A helical minibinder against a bacterial IrrE N-terminal-like domain-containing protein

The target was a bacterial IrrE N-terminal-like domain-containing protein, or possibly one domain of it, and the binder was an 80-residue miniprotein.

Target sequence: MLNSHIRYLIEKLEVTIIYGDGFNSAGMYFEEENIILINSNQNEFYQTKAILHELGHAAKHKGEMELYNLAFSLHSKMENEAEEFMIENLIKHYAEYTDQDNANWLKFMEDYEIEPKYEFVVKEMMASEYLGSEQFNSFIE

Starting design: GLEEILKRNFNPEQQSIALLILTILSILIEAAEGDPTLQKKVRKFMRRFKRKFSKIVDADQMEVFNELIQDVLDALGFDN

Predicted complex (target, then binder):
Amino acid sequence: MLNSHIRYLIEKLEVTIIYGDGFNSAGMYFEEENIILINSNQNEFYQTKAILHELGHAAKHKGEMELYNLAFSLHSKMENEAEEFMIENLIKHYAEYTDQDNANWLKFMEDYEIEPKYEFVVKEMMASEYLGSEQFNSFIE
Amino acid sequence: GLEEILKRNFNPEQQSIALLILTILSILIEAAEGDPTLQKKVRKFMRRFKRKFSKIVDADQMEVFNELIQDVLDALGFDN
């Protein structure tokens, strides 16, 4: 299910995913080559999070990566946007398979190891996903 | 070996960057075996990062780095 969502994003963004080790980061995005490199020295859970993060760069920052290297404040903004892209897609998947009654933002953050600074973002995104579902269901009933 | 060449010719920051580029290049070359499209991307990566590295080293250091790149290509059988 999440793998299907990731495969869709990979196809849409036309990225090539490559695995390897010998470097310290969880992953890297090479904009000109449209390559995402993922550290294989981490389990599949962390590899999945790293893939979604780098897909965030491919989706949101294509054409901006050279500026990214030259401006520290733009660097921080781009990293936050990539993380929020990851969180958004994890939540969309979570909401497809978890009823509102069972939804738990704290458990979501614990299970996916989301940094505490994104607590407000997670709460807002989860509320938005489930509110839209309830509104849709109410409309068609 | 490689660590001795890096220590002799580059400062610590340059050593880390050079090693990272060579490591990534090795990974990409191995992944590109039998894949002409990916091989083309590897060549682009190599040109681009040689250019980036050339901006932070002098000409003698760059010559050493180019030799290290060629050693990786030779060891992995990659046609540039």

All complexes described here were modelled, and the outcomes are predictions drawn from them, not measurements.

The starting design laid its second and third helices across the target's strands. From helix 2, Leu20, Ile24, Ile27, Leu28 and Ala31 covered a nonpolar patch that included target Ile18, Phe23, Met28, Phe30, Ile35 and Leu37, while binder Thr23 touched a target loop at Gly22. From helix 3, Leu38, Phe45 and Phe49 extended this cover, and Lys41, Lys44 and Arg48 faced an acidic edge formed by target Glu32 and Glu33. Each new design was made from, and compared with, the best so far, called the working design. All mutations were in the binder.

1. A31L drew a prediction of far worse binding. Ala31, in helix 2, had rested against target Ile18, and with leucine the binder could not be placed reliably. The larger side chain probably lacked room where helix met strand.

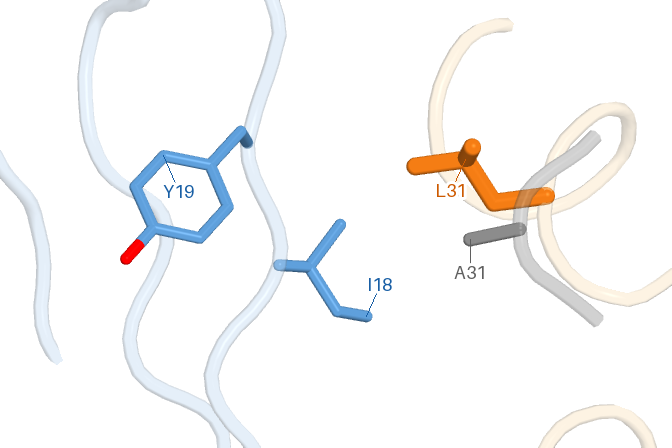
A31L beside target Ile18 and Tyr19, with the old side chain in gray, the new one in orange and target residues in blue. Each close-up shows one of several predicted models, with close polar atoms joined by dashes; a bond that most other predictions lack is treated as absent in the text.

2. In the I24F/L38A/K41N variant, predicted recognition of the target was far poorer than in the working design. Ile24 had contacted target Met28, Phe30 and Leu37, Leu38 had met target Ile18, and Lys41 had hydrogen-bonded to target Thr16 and the Glu33 backbone. No dependable binding mode emerged, and the loss could not be assigned to one mutation.

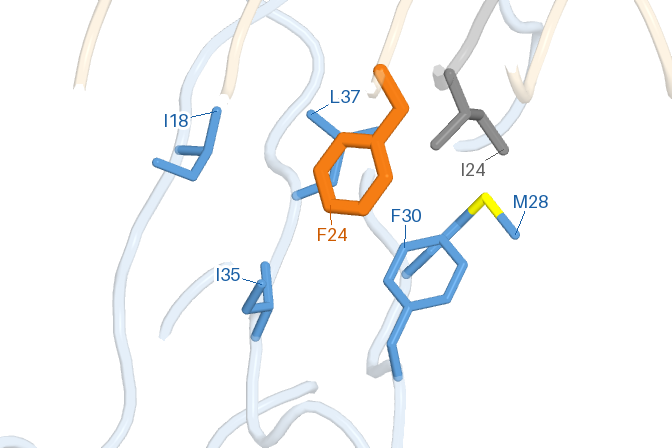
I24F among target Ile18, Met28, Phe30, Ile35 and Leu37.

3. Computed affinity after F49Y stood about level with that of the working design. Either ring at this helix 3 position lay against target Phe30, so the added hydroxyl seemed tolerated but of little use. The mutation was not kept.

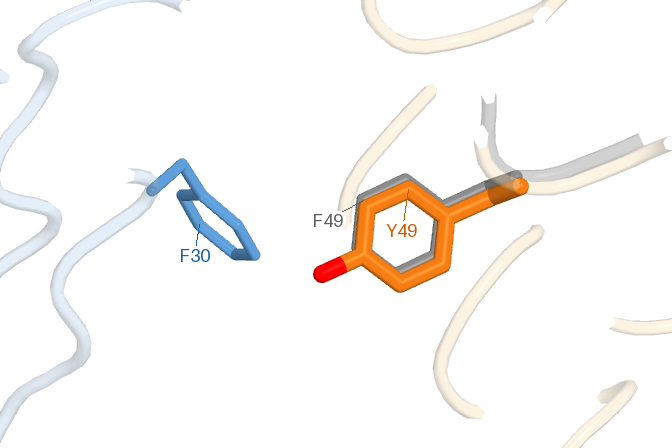
F49Y beside target Phe30.

4. For L28V/F45Y/F49D, the predicted call was far worse. Leu28 had covered target Ile18 and Ile35, and both binder phenylalanines had touched target Phe30. The new complex was too uncertain to read, but shortening one nonpolar side chain and putting a charge beside an aromatic ring could both have weakened the packing.

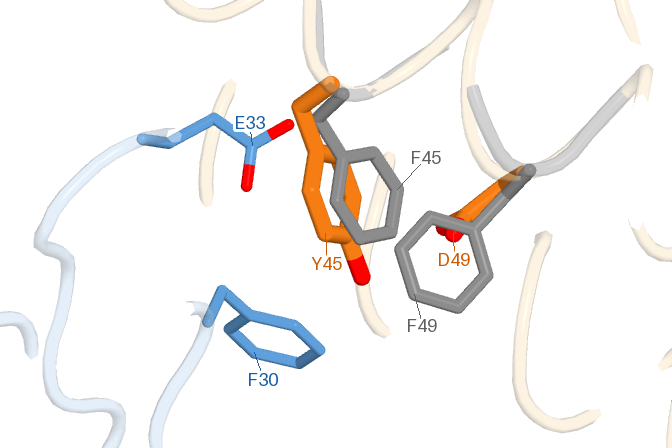
F45Y and F49D near target Phe30 and Glu33, with the variant laid onto the earlier design's pose.

5. In the L20D/A31Y/F45H variant, modelled recognition was poorer than in the working design. The original residues had met target Met28, Ile18 and Phe30, respectively, whereas their replacements could not be located with confidence. Added polarity over a nonpolar surface and crowding at binder position 31 were both plausible causes.

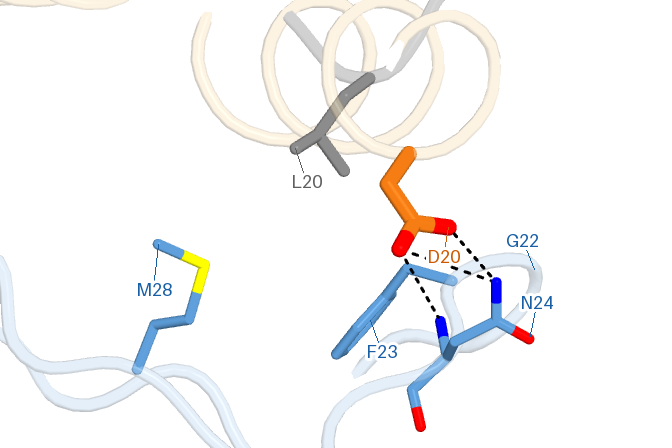
L20D near target Gly22, Phe23, Asn24 and Met28.

6. Predicted affinity after L20I/I27L/F49L stood far below that of the working design, still the starting sequence. Ile27 had fitted against target Gly20, Phe23 and Leu37, while Leu20 and Phe49 had met target Met28 and Phe30. The variant had no trustworthy placement. Since every replacement was nonpolar, shape apparently mattered as well as hydrophobicity.

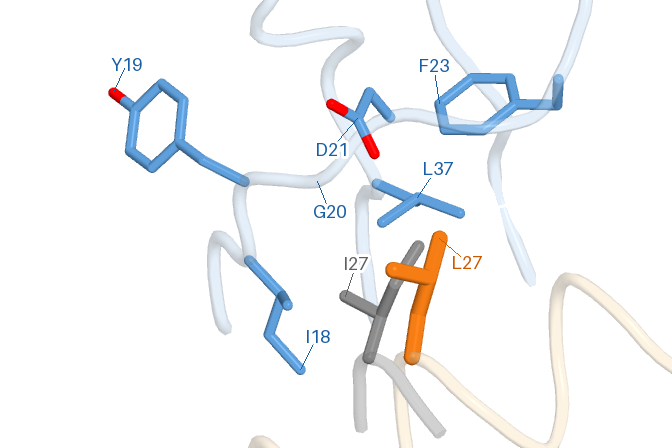
I27L with target Ile18 through Asp21, Phe23 and Leu37.

7. For E3Q/T23I/F49M, the computed call was better, and this became the working design. Position 3, in helix 1, made no lasting target contact before or after. Ile23 touched target Gly22 as threonine had, and Met49 gave up the contact with target Phe30. These contacts did not explain the gain, but an aromatic ring at position 49 was evidently dispensable.

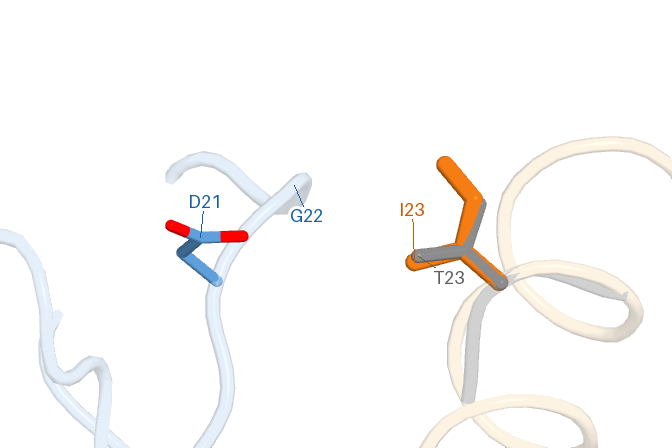
T23I beside target Asp21 and Gly22.

8. In the L20Q variant, predicted recognition improved over the working design, and the mutation was carried forward. Leucine had leaned on target Met28, whereas glutamine lay against target Phe23 and Asn24 and hydrogen-bonded to the Asn24 backbone. An amide suits the free backbone groups of a loop, and this pairing probably outweighed the loss of contact between binder Leu28 and target Ile35.

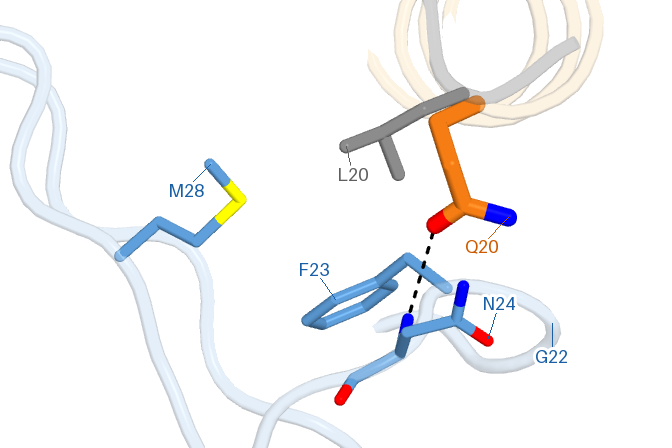
L20Q with target Gly22, Phe23, Asn24 and Met28.

9. Expected affinity after the reversion I23T stood roughly level with that of the working design, so Ile23 stayed. Both beta-branched residues touched target Gly22, suggesting that this site cared little whether a compact side chain carried a hydroxyl.

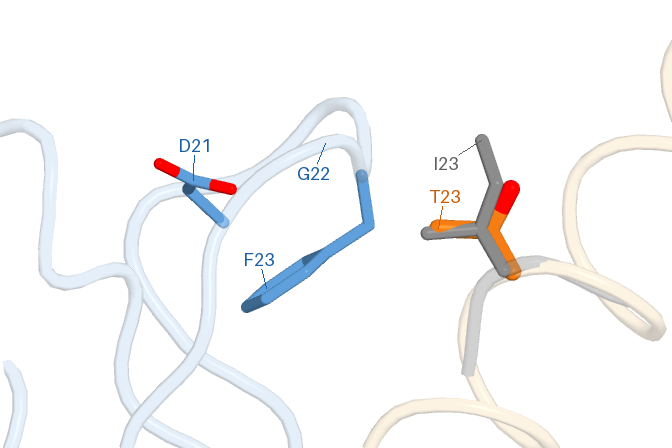
I23T beside target Asp21, Gly22 and Phe23.

10. I27Y drew a prediction of far worse binding. Isoleucine had nestled against target Gly20 and Phe23. Tyrosine kept the first contact and gained a hydrogen bond to target Asp21, but lost the second. The polar bond apparently could not replace a close aliphatic fit.

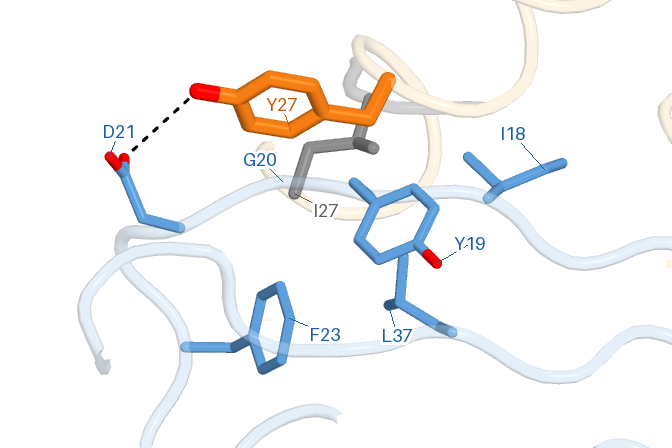
I27Y with target Ile18 through Asp21, Phe23 and Leu37.

11. In the Q3E/K44N/R51K variant, modelled recognition improved over the working design, and all three mutations were kept. Lys44 had formed a salt bridge and a backbone hydrogen bond with target Glu32; the shorter Asn44 hydrogen-bonded to target Glu33 instead. Binder Leu38 also replaced Lys41 against target Ile35. Positions 3 and 51 made no persistent target contact, but K44N was never tested alone, so the credit remained shared.

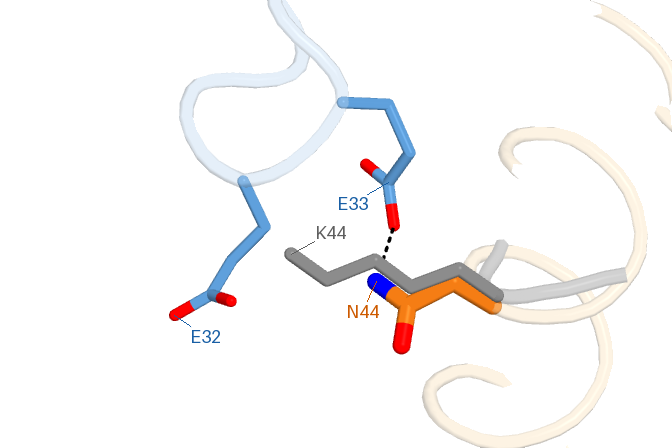
K44N beside target Glu32 and Glu33.

12. Computed affinity after Q20R/N44L/F45Y stood far below that of the working design. Arg20 gave up glutamine's hold on the target loop and only grazed target Met28. Leu44 lay against target Glu32 and Glu33 without asparagine's hydrogen bond, while Tyr45 kept the contacts of phenylalanine. The lost hydrogen bonds offered a likely explanation, although neighbouring contacts also shifted.

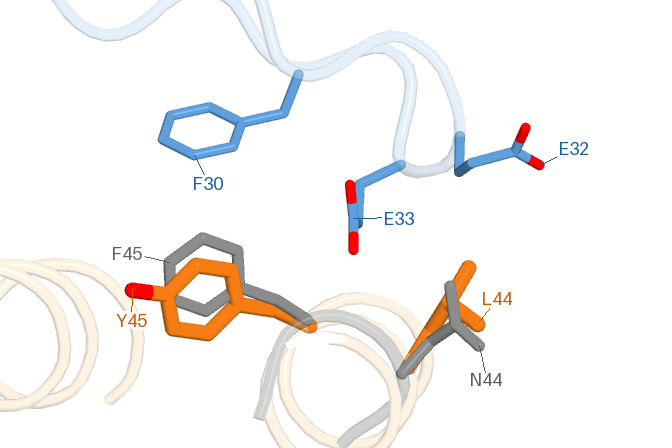
F45Y and N44L with target Phe30, Glu32 and Glu33.

13. For Q20E/I24F/R48H, the predicted call was far worse. Glu20 no longer held the target loop, while Phe24 reached the same target residues as isoleucine. His48 still touched target Glu32 but lacked arginine's salt bridge to target Glu33, which also lost its hydrogen bond from binder Asn44. Weaker polar anchoring on both sides of the nonpolar patch may have been responsible.

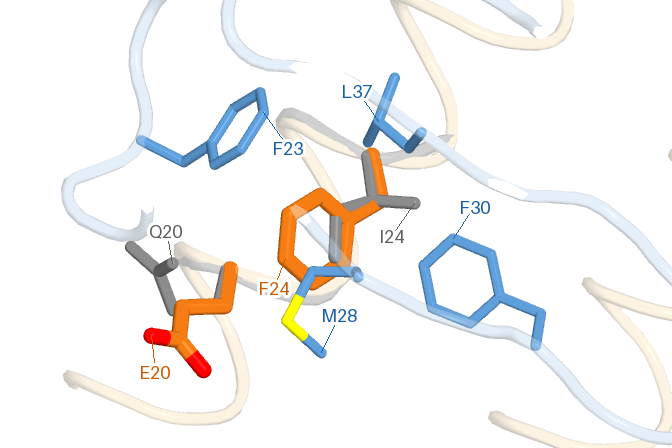
I24F and Q20E with target Phe23, Met28, Phe30 and Leu37, the old binder laid onto the new pose.

14. In the R48E variant, predicted recognition was poorer than in the working design. The salt bridge from helix 3 to target Glu33 disappeared, and the new carboxylate sat close to target Glu32. Attraction had probably given way to repulsion, which argued for a positive charge at this position.

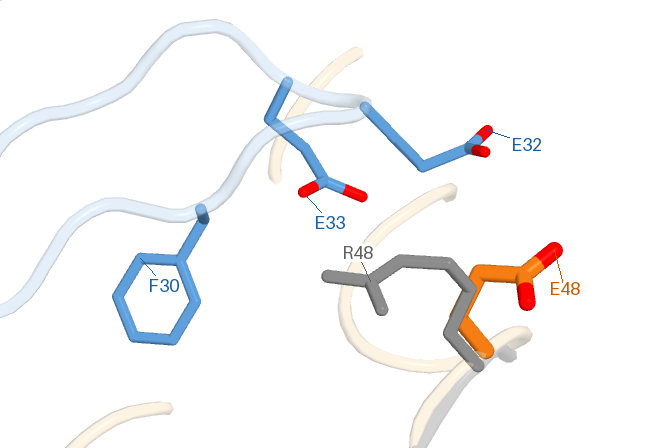
R48E near target Phe30, Glu32 and Glu33.

15. Modelled affinity after I23W stood below that of the working design. Tryptophan kept the contact with target Gly22 and added a hydrogen bond to the backbone of target Asp21, but binder Gln20 lost its contacts with target Phe23 and Asn24. The bulky ring seemed to engage one part of the loop at the expense of a more valuable one.

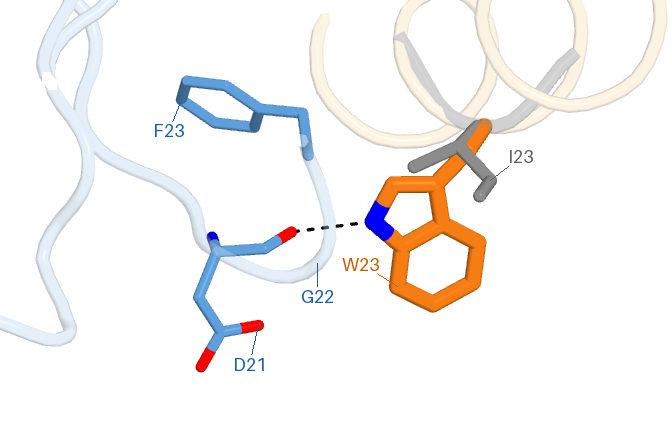
I23W with target Asp21, Gly22 and Phe23, the old binder laid onto the new pose.

16. I24L/I27Y/F45R drew a prediction of far worse binding. Leu24 no longer reached target Phe30 or Leu37, Tyr27 left target Phe23, and binder Leu28 and Leu38 both parted from target Ile18. A salt bridge from Arg45 to target Glu33 and a hydrogen bond from Tyr27 to the backbone of target Asp21 apparently could not offset the disturbed packing. I27Y had already been costly alone, so the roles of the other mutations remained open.

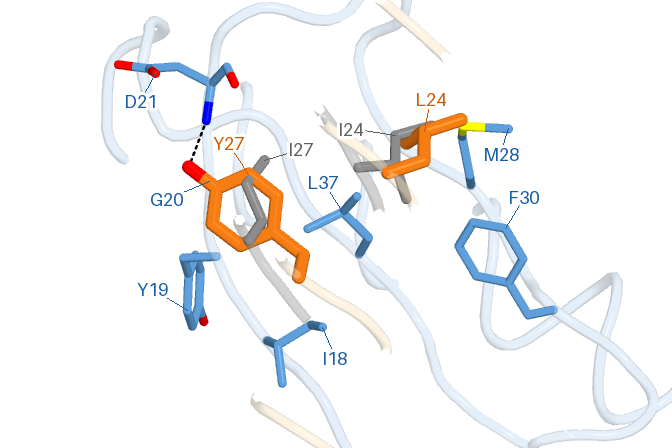
I27Y and I24L with target Ile18 through Asp21, Met28, Phe30 and Leu37.

Design 11 was the best overall. It differed from the start by L20Q/T23I/K44N/F49M/R51K and was predicted to bind far better, through a confidently modelled interface.

Final design: GLEEILKRNFNPEQQSIALQILIILSILIEAAEGDPTLQKKVRNFMRRMKKKFSKIVDADQMEVFNELIQDVLDALGFDN

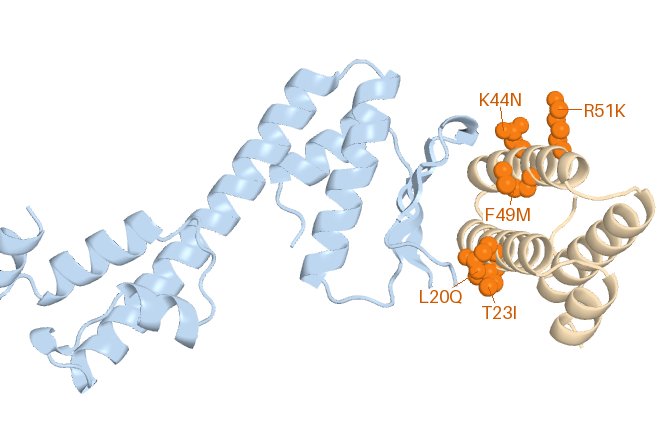
The whole final complex, with the target in pale blue, the binder in pale orange and side chains that differ from the start as orange spheres.

Against this target, the predictions favored a closely fitted nonpolar centre, with binder Ile24, Ile27, Leu28, Leu38 and Phe45 over the strands and adjoining loop, and a small residue at position 31 facing target Ile18. Single mutations supported this at positions 27 and 31; the others were changed only in combination. At the edges, the predictions favored glutamine at binder position 20 to bond with the backbone of target Asn24, a compact residue at position 23, and positively charged Arg48 facing target Glu33, accompanied by hydrogen bonds from binder Lys41 and Asn44. They disfavored added bulk at binder positions 23, 27 and 31, a negative charge at position 48, and new polar contacts gained at the cost of the central packing.